Biochemist: The target is the KEOPS complex Cgi121-like subunit from Methanosarcinaceae.

Target sequence: MVTVILIEGKSNPHIMDIQLIEGSLVIDELQRFLKGLSSIASEHDVIIQGMDAGKIAGKAHIDHAISKAMKAMENGTNIAKDLGVEMMRYASGKKQIGEAFSIGLSEGRLDVVFIIIGAPVNVGEAAKKISSLVELSDVLKYSVSKNEQLISQFSITDAELEAVGEDRIPELVLERVALVDILK

Starting binder: MSELEENVRSLEEVLEALEELGFPLMAKVARAALKFLKAVLENGGSEEERERAREIYEEFKEFYEEMR

Modelled complex:
């Protein structure tokens, strides 16, 4: 479980930094790995949230999800108490918390992104530790190899693909992220 | 009103909502579907065409019922 820390506005002297660490790794045992992340987050007083980068349709997708979650926490309209889980809701295109974990980490070899949020010095130190766990690479970038996972994750229909084309999948995903707050 | 007529009306409402809320790609998809449903309605459509129209509408039904 990632530690939750409420994020204040950007004009506060305690301005929060956000760093993304992306790449690939192998997770042998998920619970042990998550405990290790929790320990790093606690040691450095930061929030760390991991996600399956194979289900991320580019940097804009993750940036929008982070922005929406942070705004929800700031405005008190968040559904999840944990900022990490709130970010997963938007990034996964799922309203309900249980479904949002579909974008989370899993055992085996996977492409990942870690979102690290906290005071700038703390984020820098945590990022060094997280970077040592990952073979760094540009896995957030959209590529057609992700299409099957993105279609499944975001319930993109054949009708949508016929109407707009597979090359517009990243933009459909962005619309799904925006749709989360409208879902009942 | 027939089922097809009701579905055309419902999809028109979905399209208007998508345009107002700023979902241009989903609106484009809904517009294409609406064009097909209206063509089937106006031309009397075969049983196969009417079944396809129902399937297309059902793909959008989840969004319609979950919006608002």
């Amino acid at each position: 479980m990632v530690t939750v820390i409420l994020i204040e506005g950007k004009s506060n002297p305690h301005i929060m930094d956000i760093q993304l660490i992306e790449g690939s790794l192998v997770i042998d045992e998920l619970q042990r790995f998550l405990k290790g992340l929790s320990s790093i987050a606690s040691e450095h007083d930061v929030i760390i949230q991991g996600m399956d980068a194979g289900k991320i349709a580019g940097k804009a997708h993750i940036d929008h999800a982070i922005s929406k979650a942070m705004k929800a926490m700031e405005n008190g309209t968040n559904i999840a108490k944990d900022l990490g889980v709130e970010m997963m809701r938007y990034a996964s295109g799922k309203k309900q918390i249980g479904e949002a974990f579909s974008i989370g980490l899993s055992e085996g070899r996977l492409d990942v992104v870690f979102i690290i949020i906290g005071a700038p010095v703390n984020v820098g130190e945590a990022a060094k530790k997280i970077s040592s766990l990952v073979e760094l690479s540009d896995v957030l970038k959209y590529s057609v190899s992700k299409n099957e996972q993105l279609i499944s994750q975001f319930s993109i229909t054949d009708a949508e693909l016929e109407a707009v084309g597979e090359d517009r999948i990243p933009e459909l995903v962005l619309e799904r992220v925006a749709l989360v707050d409208i879902l009942k | 009103m027939s089922e097809l007529e009701e579905n055309v009306r419902s999809l028109e409402e979905v399209l208007e909502a998508l345009e107002e809320l700023g979902f241009p790609l989903m609106a484009k998809v809904a517009r294409a579907a609406l064009k097909f449903l209206k063509a089937v309605l106006e031309n009397g459509g075969s049983e196969e065409e009417r079944e396809r129209a129902r399937e297309i509408y059902e793909e959008f039904k989840e969004f319609y019922e979950e919006m608002r």

All structures and binding outcomes here are computed, not measured.

Does predicted binding rise with Phe23→Met + Glu59→Tyr + Met67→Leu + Arg68→Ala? The binder's loop residue Phe23 rests on target Glu175, Ala178, Leu179 and Ile182. Glu59 meets target Thr157, and the other two graze Ile182.

Structural biologist: No, it falls. The mutant has no reliable placement, so contacts cannot single out a cause.

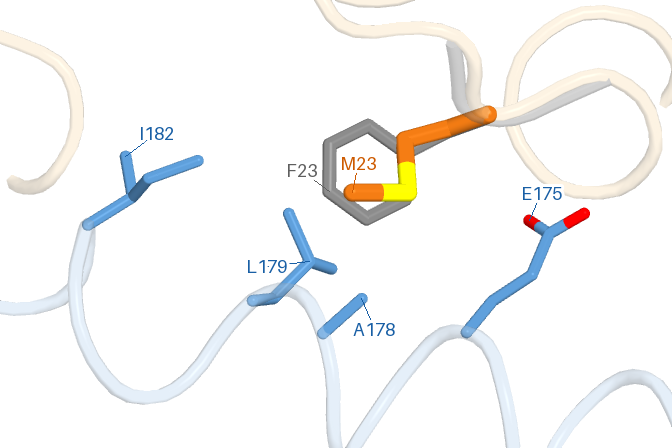
Phe23→Met near target Glu175, Ala178, Leu179 and Ile182, with the old side chain gray, the new orange and target residues blue. The close-ups each come from a single predicted structure, whose polar contacts are dashed; a bond that most other predictions lack is treated as absent in the text.

Biochemist: Is modelled binding better with Leu21→Ile + Ala32→Tyr? Leu21 lies against target Ile182, and Ala32 grazes Ala163.

Structural biologist: No, about the same. Tyr32 hydrogen-bonds to target Glu162, but Ile21 only brushes Ile182 and binder Met26 loses packing. Gains and losses may cancel.

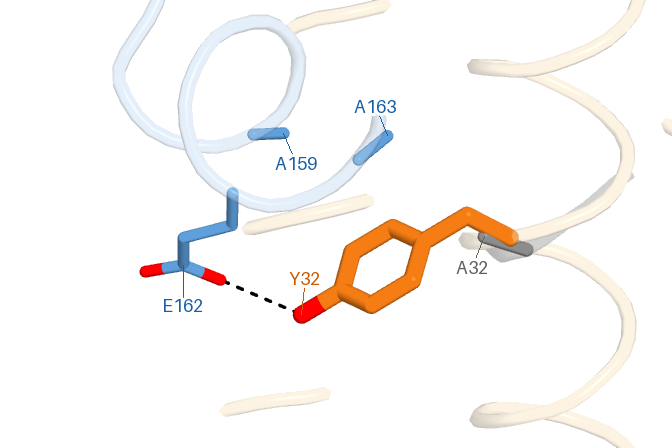
Ala32→Tyr near target Ala159, Glu162 and Ala163.

Biochemist: Val29, in helix 2, touches target Glu160 and Ala163, while Met67 skims Ile182. Is Val29→Ala + Met67→Lys predicted to be stronger, weaker or unchanged?

Structural biologist: Stronger, making it the best design so far. Ala29 keeps the Glu160 contact, Lys67 hardly touches the target, and binder Leu25 gains target Val164. Perhaps the smaller alanine lets helix 2 settle closer.

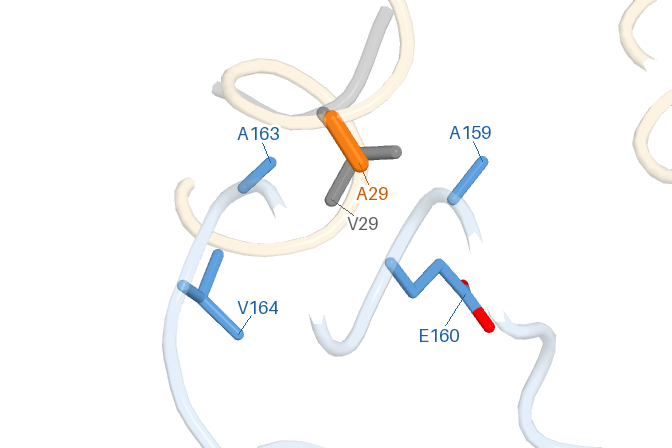
Val29→Ala near target Glu160, Ala163 and Val164.

Biochemist: Should Ala32→Asn + Arg52→Phe + Phe63→Tyr + Glu66→Gln attach better? Ala32 and Arg52 brush target Ala163 and Glu162; Phe63 and Glu66 lean on Arg176 and Lys184.

Structural biologist: No, it is predicted to attach less well. Tyr63 hydrogen-bonds to Arg176, Asn32 and Gln66 keep the old contacts, and Phe52 has none. That leaves the decline largely unexplained.

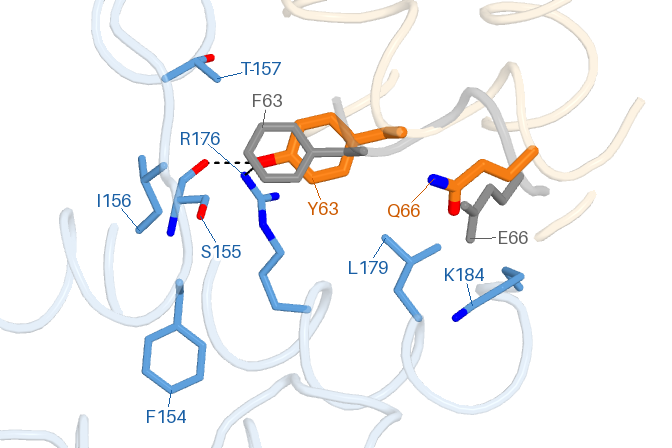
Phe63→Tyr + Glu66→Gln near target Thr157, Arg176, Leu179 and Lys184.

Biochemist: Is Phe23→Lys + Arg52→Glu + Glu59→Tyr + Phe60→Pro a predicted downgrade? Phe23 covers the target's Leu179 patch, Arg52 skims Glu162, Glu59 meets Thr157, and Phe60 has no lasting contact.

Structural biologist: Yes, a large one, with no dependable binding geometry. Lysine would bring charge onto a greasy patch, and proline could disrupt helix 3.

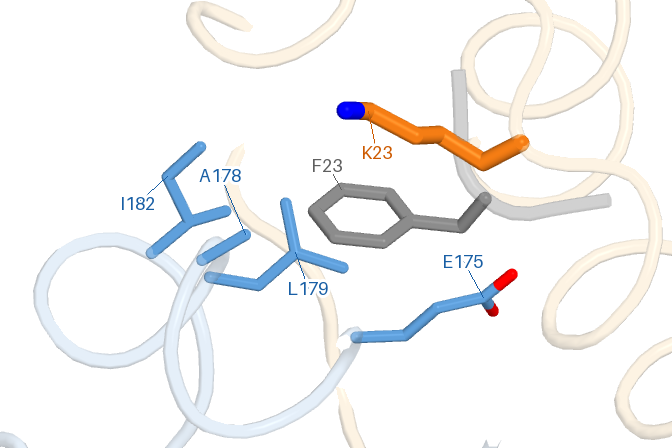
Phe23→Lys near target Glu175, Ala178, Leu179 and Ile182.

Biochemist: Does Phe23→Arg + Lys67→Asp undermine the modelled binding? Phe23 sits on that same patch, and Lys67 grazes target Ile182 and Lys184.

Structural biologist: Yes, severely, and the docking is again uncertain. Position 23 probably dislikes positive charge despite nearby target Glu175, though Asp67 may contribute.

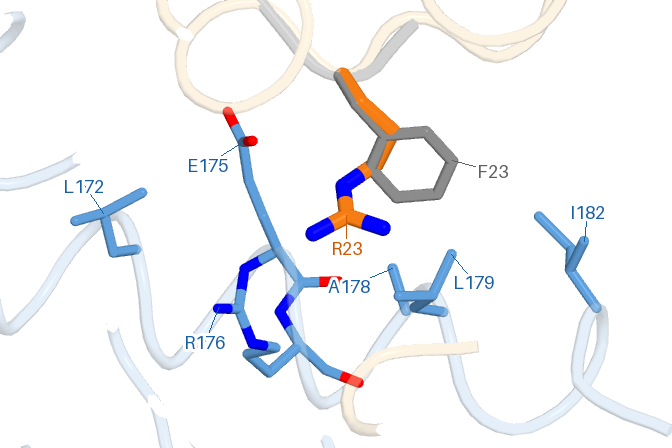
Phe23→Arg laid onto the earlier design's pose, near target Glu175, Leu179 and Ile182.

Biochemist: Does computed binding rise with Leu21→Asp + Lys28→Phe + Phe60→Ile? Leu21 touches target Ile182, Lys28 touches Val164, and Phe60 has no regular partner.

Structural biologist: No, it falls sharply, and no trustworthy complex emerges. Aspartate may suit nonpolar Ile182 poorly, but any of the three could be responsible.

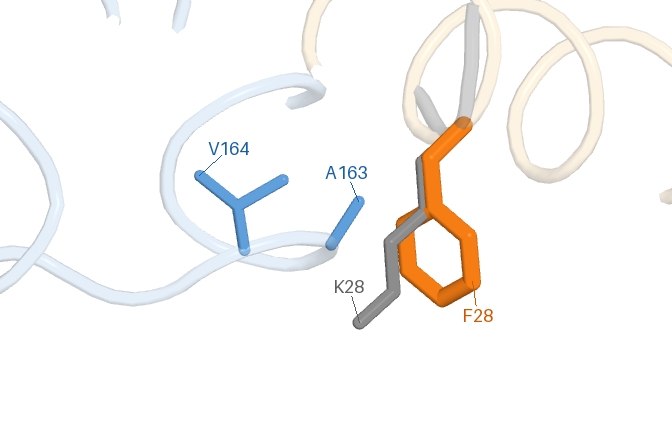
Lys28→Phe near target Ala163 and Val164.

Biochemist: Is predicted binding better with Leu18→Tyr + Phe23→Leu + Glu59→Gln + Glu66→Met? Leu18 makes no consistent contact; the others meet the target's Leu179 patch, Thr157 and Lys184, respectively.

Structural biologist: Yes, far better, and this becomes the best design so far. Leu23 rests on target Glu175 and Leu179, Met66 reaches Leu179 and Ile182, and Gln59 hydrogen-bonds to the Ala159 backbone. Tyr18 stays clear. Unlike charged glutamate, glutamine can donate that bond, which plausibly helps, but no substitution is isolated.

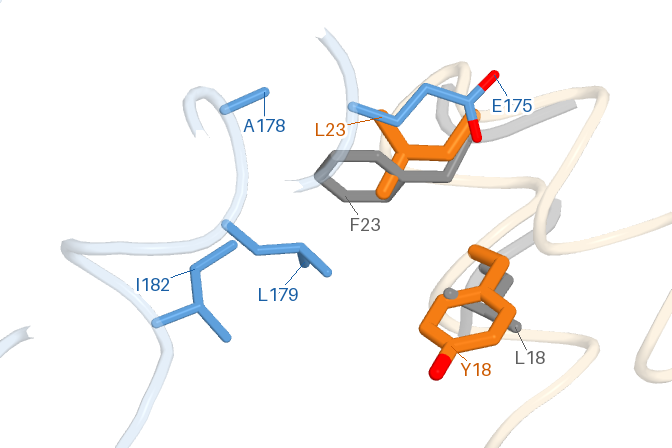
Phe23→Leu + Leu18→Tyr near target Glu175, Ala178, Leu179 and Ile182.

Biochemist: Is Val8→Ile + Leu21→Asn + Met66→Lys predicted to be stronger, weaker or unchanged? Val8 is off the interface, Leu21 meets target Ile182, and Met66 covers Leu179 and Ile182.

Structural biologist: Essentially unchanged. Asn21 still meets Ile182, while Ile8 and Lys66 make no lasting contact. Met66's packing therefore looks dispensable.

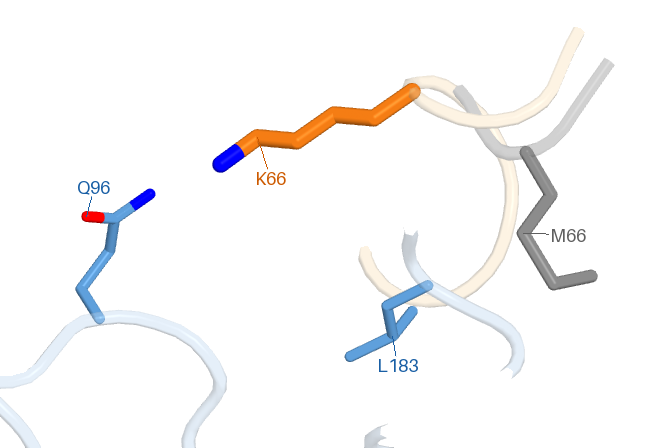
Met66→Lys near target Gln96 and Leu183, with the old binder laid onto the new pose.

Biochemist: Should Leu21→Arg + Glu62→Gln attach better? Leu21 leans on target Ile182, and Glu62 has no stable partner.

Structural biologist: No, about as before in the prediction. Arg21 keeps that contact, and Gln62 brushes target Ser155 and Leu183. Position 21 seems to accept quite different side chains.

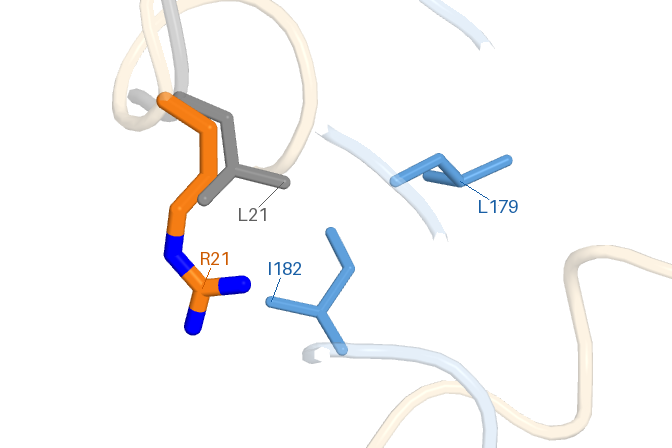
Leu21→Arg near target Leu179 and Ile182.

Biochemist: Is Leu23→Phe + Ala29→Val + Glu65→Trp + Arg68→Glu a predicted downgrade? Leu23 touches target Glu175 and Leu179, Ala29 touches Glu160, and Glu65 and Arg68 make backbone hydrogen bonds with Lys184.

Structural biologist: Yes, a steep one. Phe23 adds target Ala178 and Ile182, Val29 and Trp65 keep their partners, and Glu68 lets go. Binder Gln59 loses its hydrogen bond, and Met26 its packing against target Glu175. The added bulk may shift the binder's seating.

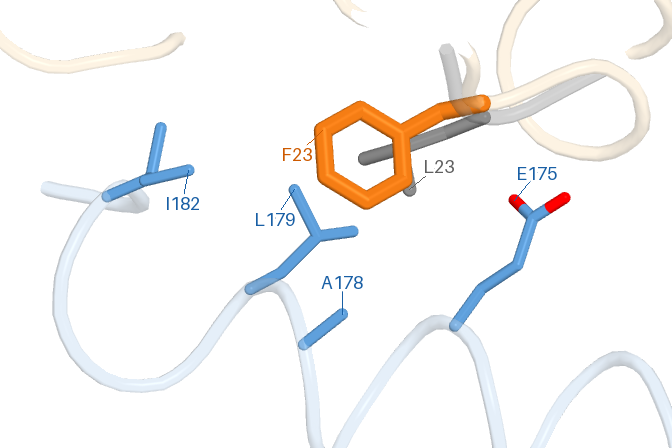
Leu23→Phe near target Glu175, Ala178, Leu179 and Ile182.

Biochemist: Does Glu6→Arg + Ala17→Ile + Leu21→His undermine the modelled binding? Of these helix 1 residues, only Leu21 reliably meets the target, at Ile182.

Structural biologist: No, it builds on it and becomes the best design so far. His21 retains Ile182, Ile17 just reaches it, and Arg6 stays away. Fuller coverage of Ile182 may help, but such small contact changes explain little.

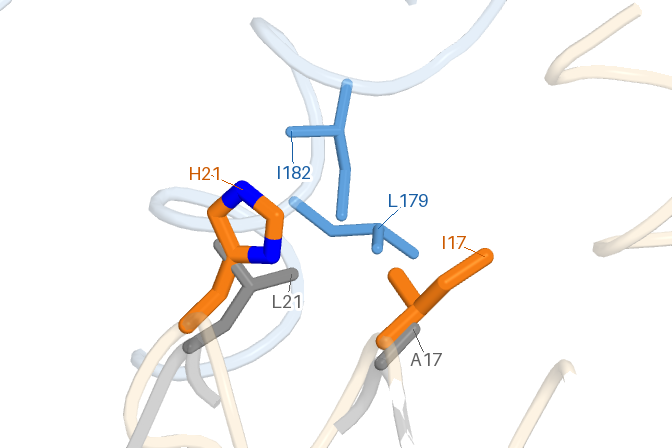
Leu21→His + Ala17→Ile near target Leu179 and Ile182.

Biochemist: Does predicted binding rise with His21→Asn + Leu25→Phe + Met26→Arg + Arg68→Lys? His21 meets target Ile182. Leu25 nestles among Val164, Arg168, Glu171, Leu172 and Glu175, Met26 lies on Glu175 and Leu179, and Arg68 is near Lys184.

Structural biologist: No, it falls steeply. Asn21 keeps its contact and Lys68 has none, while Phe25 loses target Leu172. Arg26 forms a salt bridge with Glu160 but approaches positive Arg176. Repulsion and a poorer fit may outweigh the bridge.

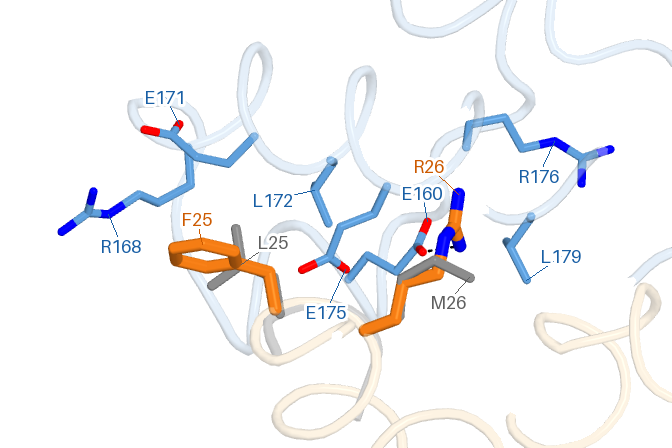
Leu25→Phe + Met26→Arg near target Glu160, Leu172, Glu175 and Arg176.

Biochemist: Is computed binding better with Tyr18→Asp + Lys28→Asp + Arg68→Leu? Tyr18 grazes target Leu179, Lys28 rests on Val164, and Arg68 neighbors the like-charged Lys184.

Structural biologist: No, far worse. None of the new residues holds a target contact. Aspartate is short, and extra negative charge probably suits this glutamate-rich face poorly.

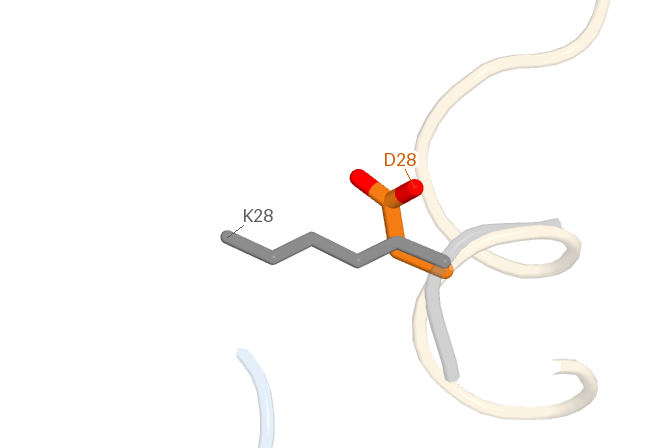
Lys28→Asp with the old binder laid onto the new pose and no target residue close enough to draw.

Biochemist: Is Leu23→Phe + Met26→Gln + Arg52→Glu + Phe63→Gln predicted to be stronger, weaker or unchanged? Leu23 and Met26 touch target Glu175, Met26 and Phe63 touch Leu179, and Arg52 skims Glu162.

Structural biologist: Much weaker. Phe23 trades Glu175 for Ala178, Leu179 and Ile182, and Glu52 loses touch. Gln26 hydrogen-bonds to target Glu175 and Arg176, yet both glutamines abandon Leu179. Polar bonds apparently fail to replace that nonpolar packing.

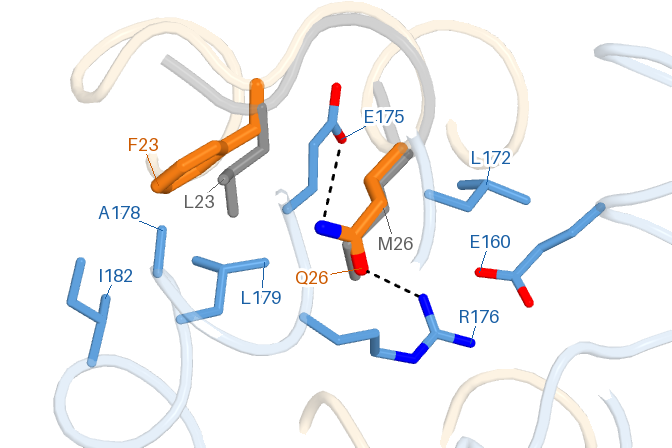
Met26→Gln + Leu23→Phe near target Glu175, Arg176, Leu179 and Ile182.

Biochemist: Should Pro24→Ala + Met26→Ala + Lys67→Glu + Arg68→Pro attach better? Pro24 brushes target Glu175, Met26 spans Glu175 and Leu179, Lys67 meets Ile182, and Arg68 lies near Lys184.

Structural biologist: No, it is predicted to attach far less well. Both alanines hydrogen-bond to Glu175 through their backbones, Glu67 makes a backbone bond with Ile182 and touches Lys184, and Pro68 is free. Methionine's side-chain packing is gone, a likely cost.

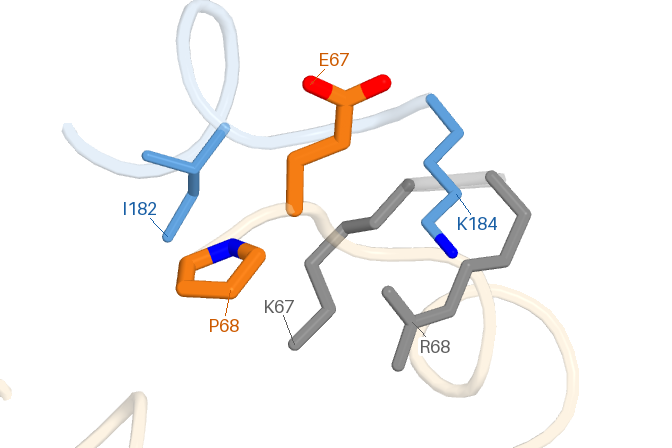
Lys67→Glu + Arg68→Pro near target Ile182 and Lys184, with the old binder laid onto the new pose.

Biochemist: Is Ile17→Ala + Met26→Leu + Gln59→Glu + Met66→Lys a predicted downgrade? Ile17 grazes target Ile182, Met26 spans Glu175 and Leu179, Gln59 bonds to the Ala159 backbone, and Met66 brushes Leu183 and Lys184.

Structural biologist: Yes, a large one. Ala17 loses contact, Leu26 misses Leu179, and Glu59 forfeits the hydrogen bond; Lys66 rests on Lys184. Since Lys66 was tolerated earlier, the other changes are likelier causes.

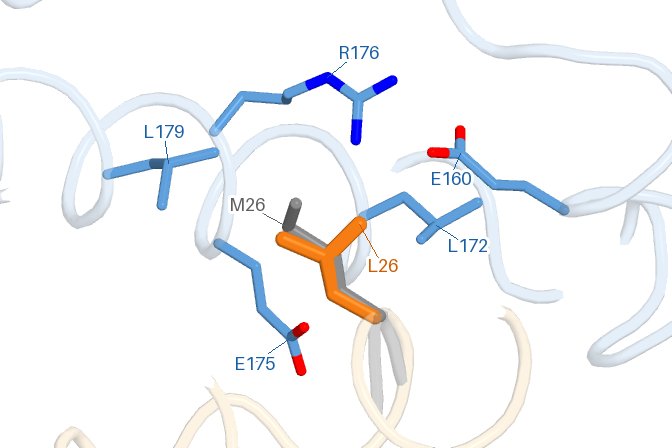
Met26→Leu near target Glu160, Glu175, Arg176 and Leu179.

Biochemist: Which design comes out best overall?

Structural biologist: The Glu6→Arg + Ala17→Ile + Leu21→His mutant, which also carries Tyr18, Leu23, Ala29, Gln59, Met66 and Lys67. Its interface is confidently modelled, and its predicted binding is far better than the starting design's.

Final sequence: MSELERNVRSLEEVLEIYEEHGLPLMAKAARAALKFLKAVLENGGSEEERERAREIYEQFKEFYEMKR

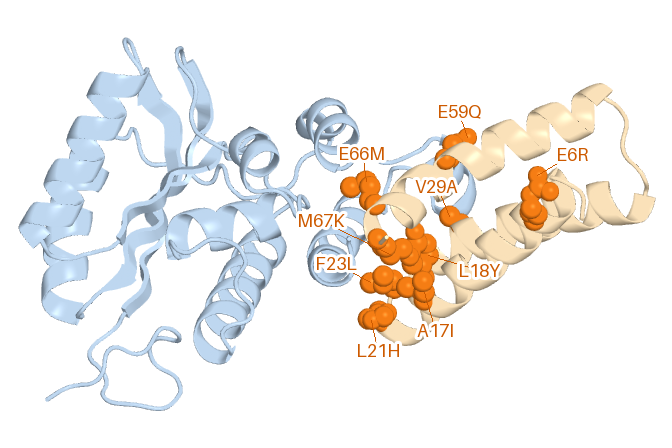
The final complex, with the target pale blue, the binder pale orange and side chains differing from the start as orange spheres.

Biochemist: What does this target want from a binder?

Structural biologist: The predictions favor anchoring the start of helix 2 on target Glu175, through backbone hydrogen bonds from binder Leu25 and Met26. Leucine at 25 fits beside target Val164 and Leu172, while long, uncharged Met26 and aromatic Phe63 cover target Leu179. Every mutant replacing Met26 fares much worse, though always with other changes.

Around that core, they favor a compact hydrophobic leucine at binder position 23, a small alanine at 29, a glutamine donor at 59 for the target's Ala159 backbone, and lysine kept at 28. Positions 21 and 66 are more forgiving. The predictions argue against positive charge at 23, aspartate at 18, 21 or 28, proline within helix 3, and trading nonpolar packing for polar bonds, although all these lessons come from combined substitutions.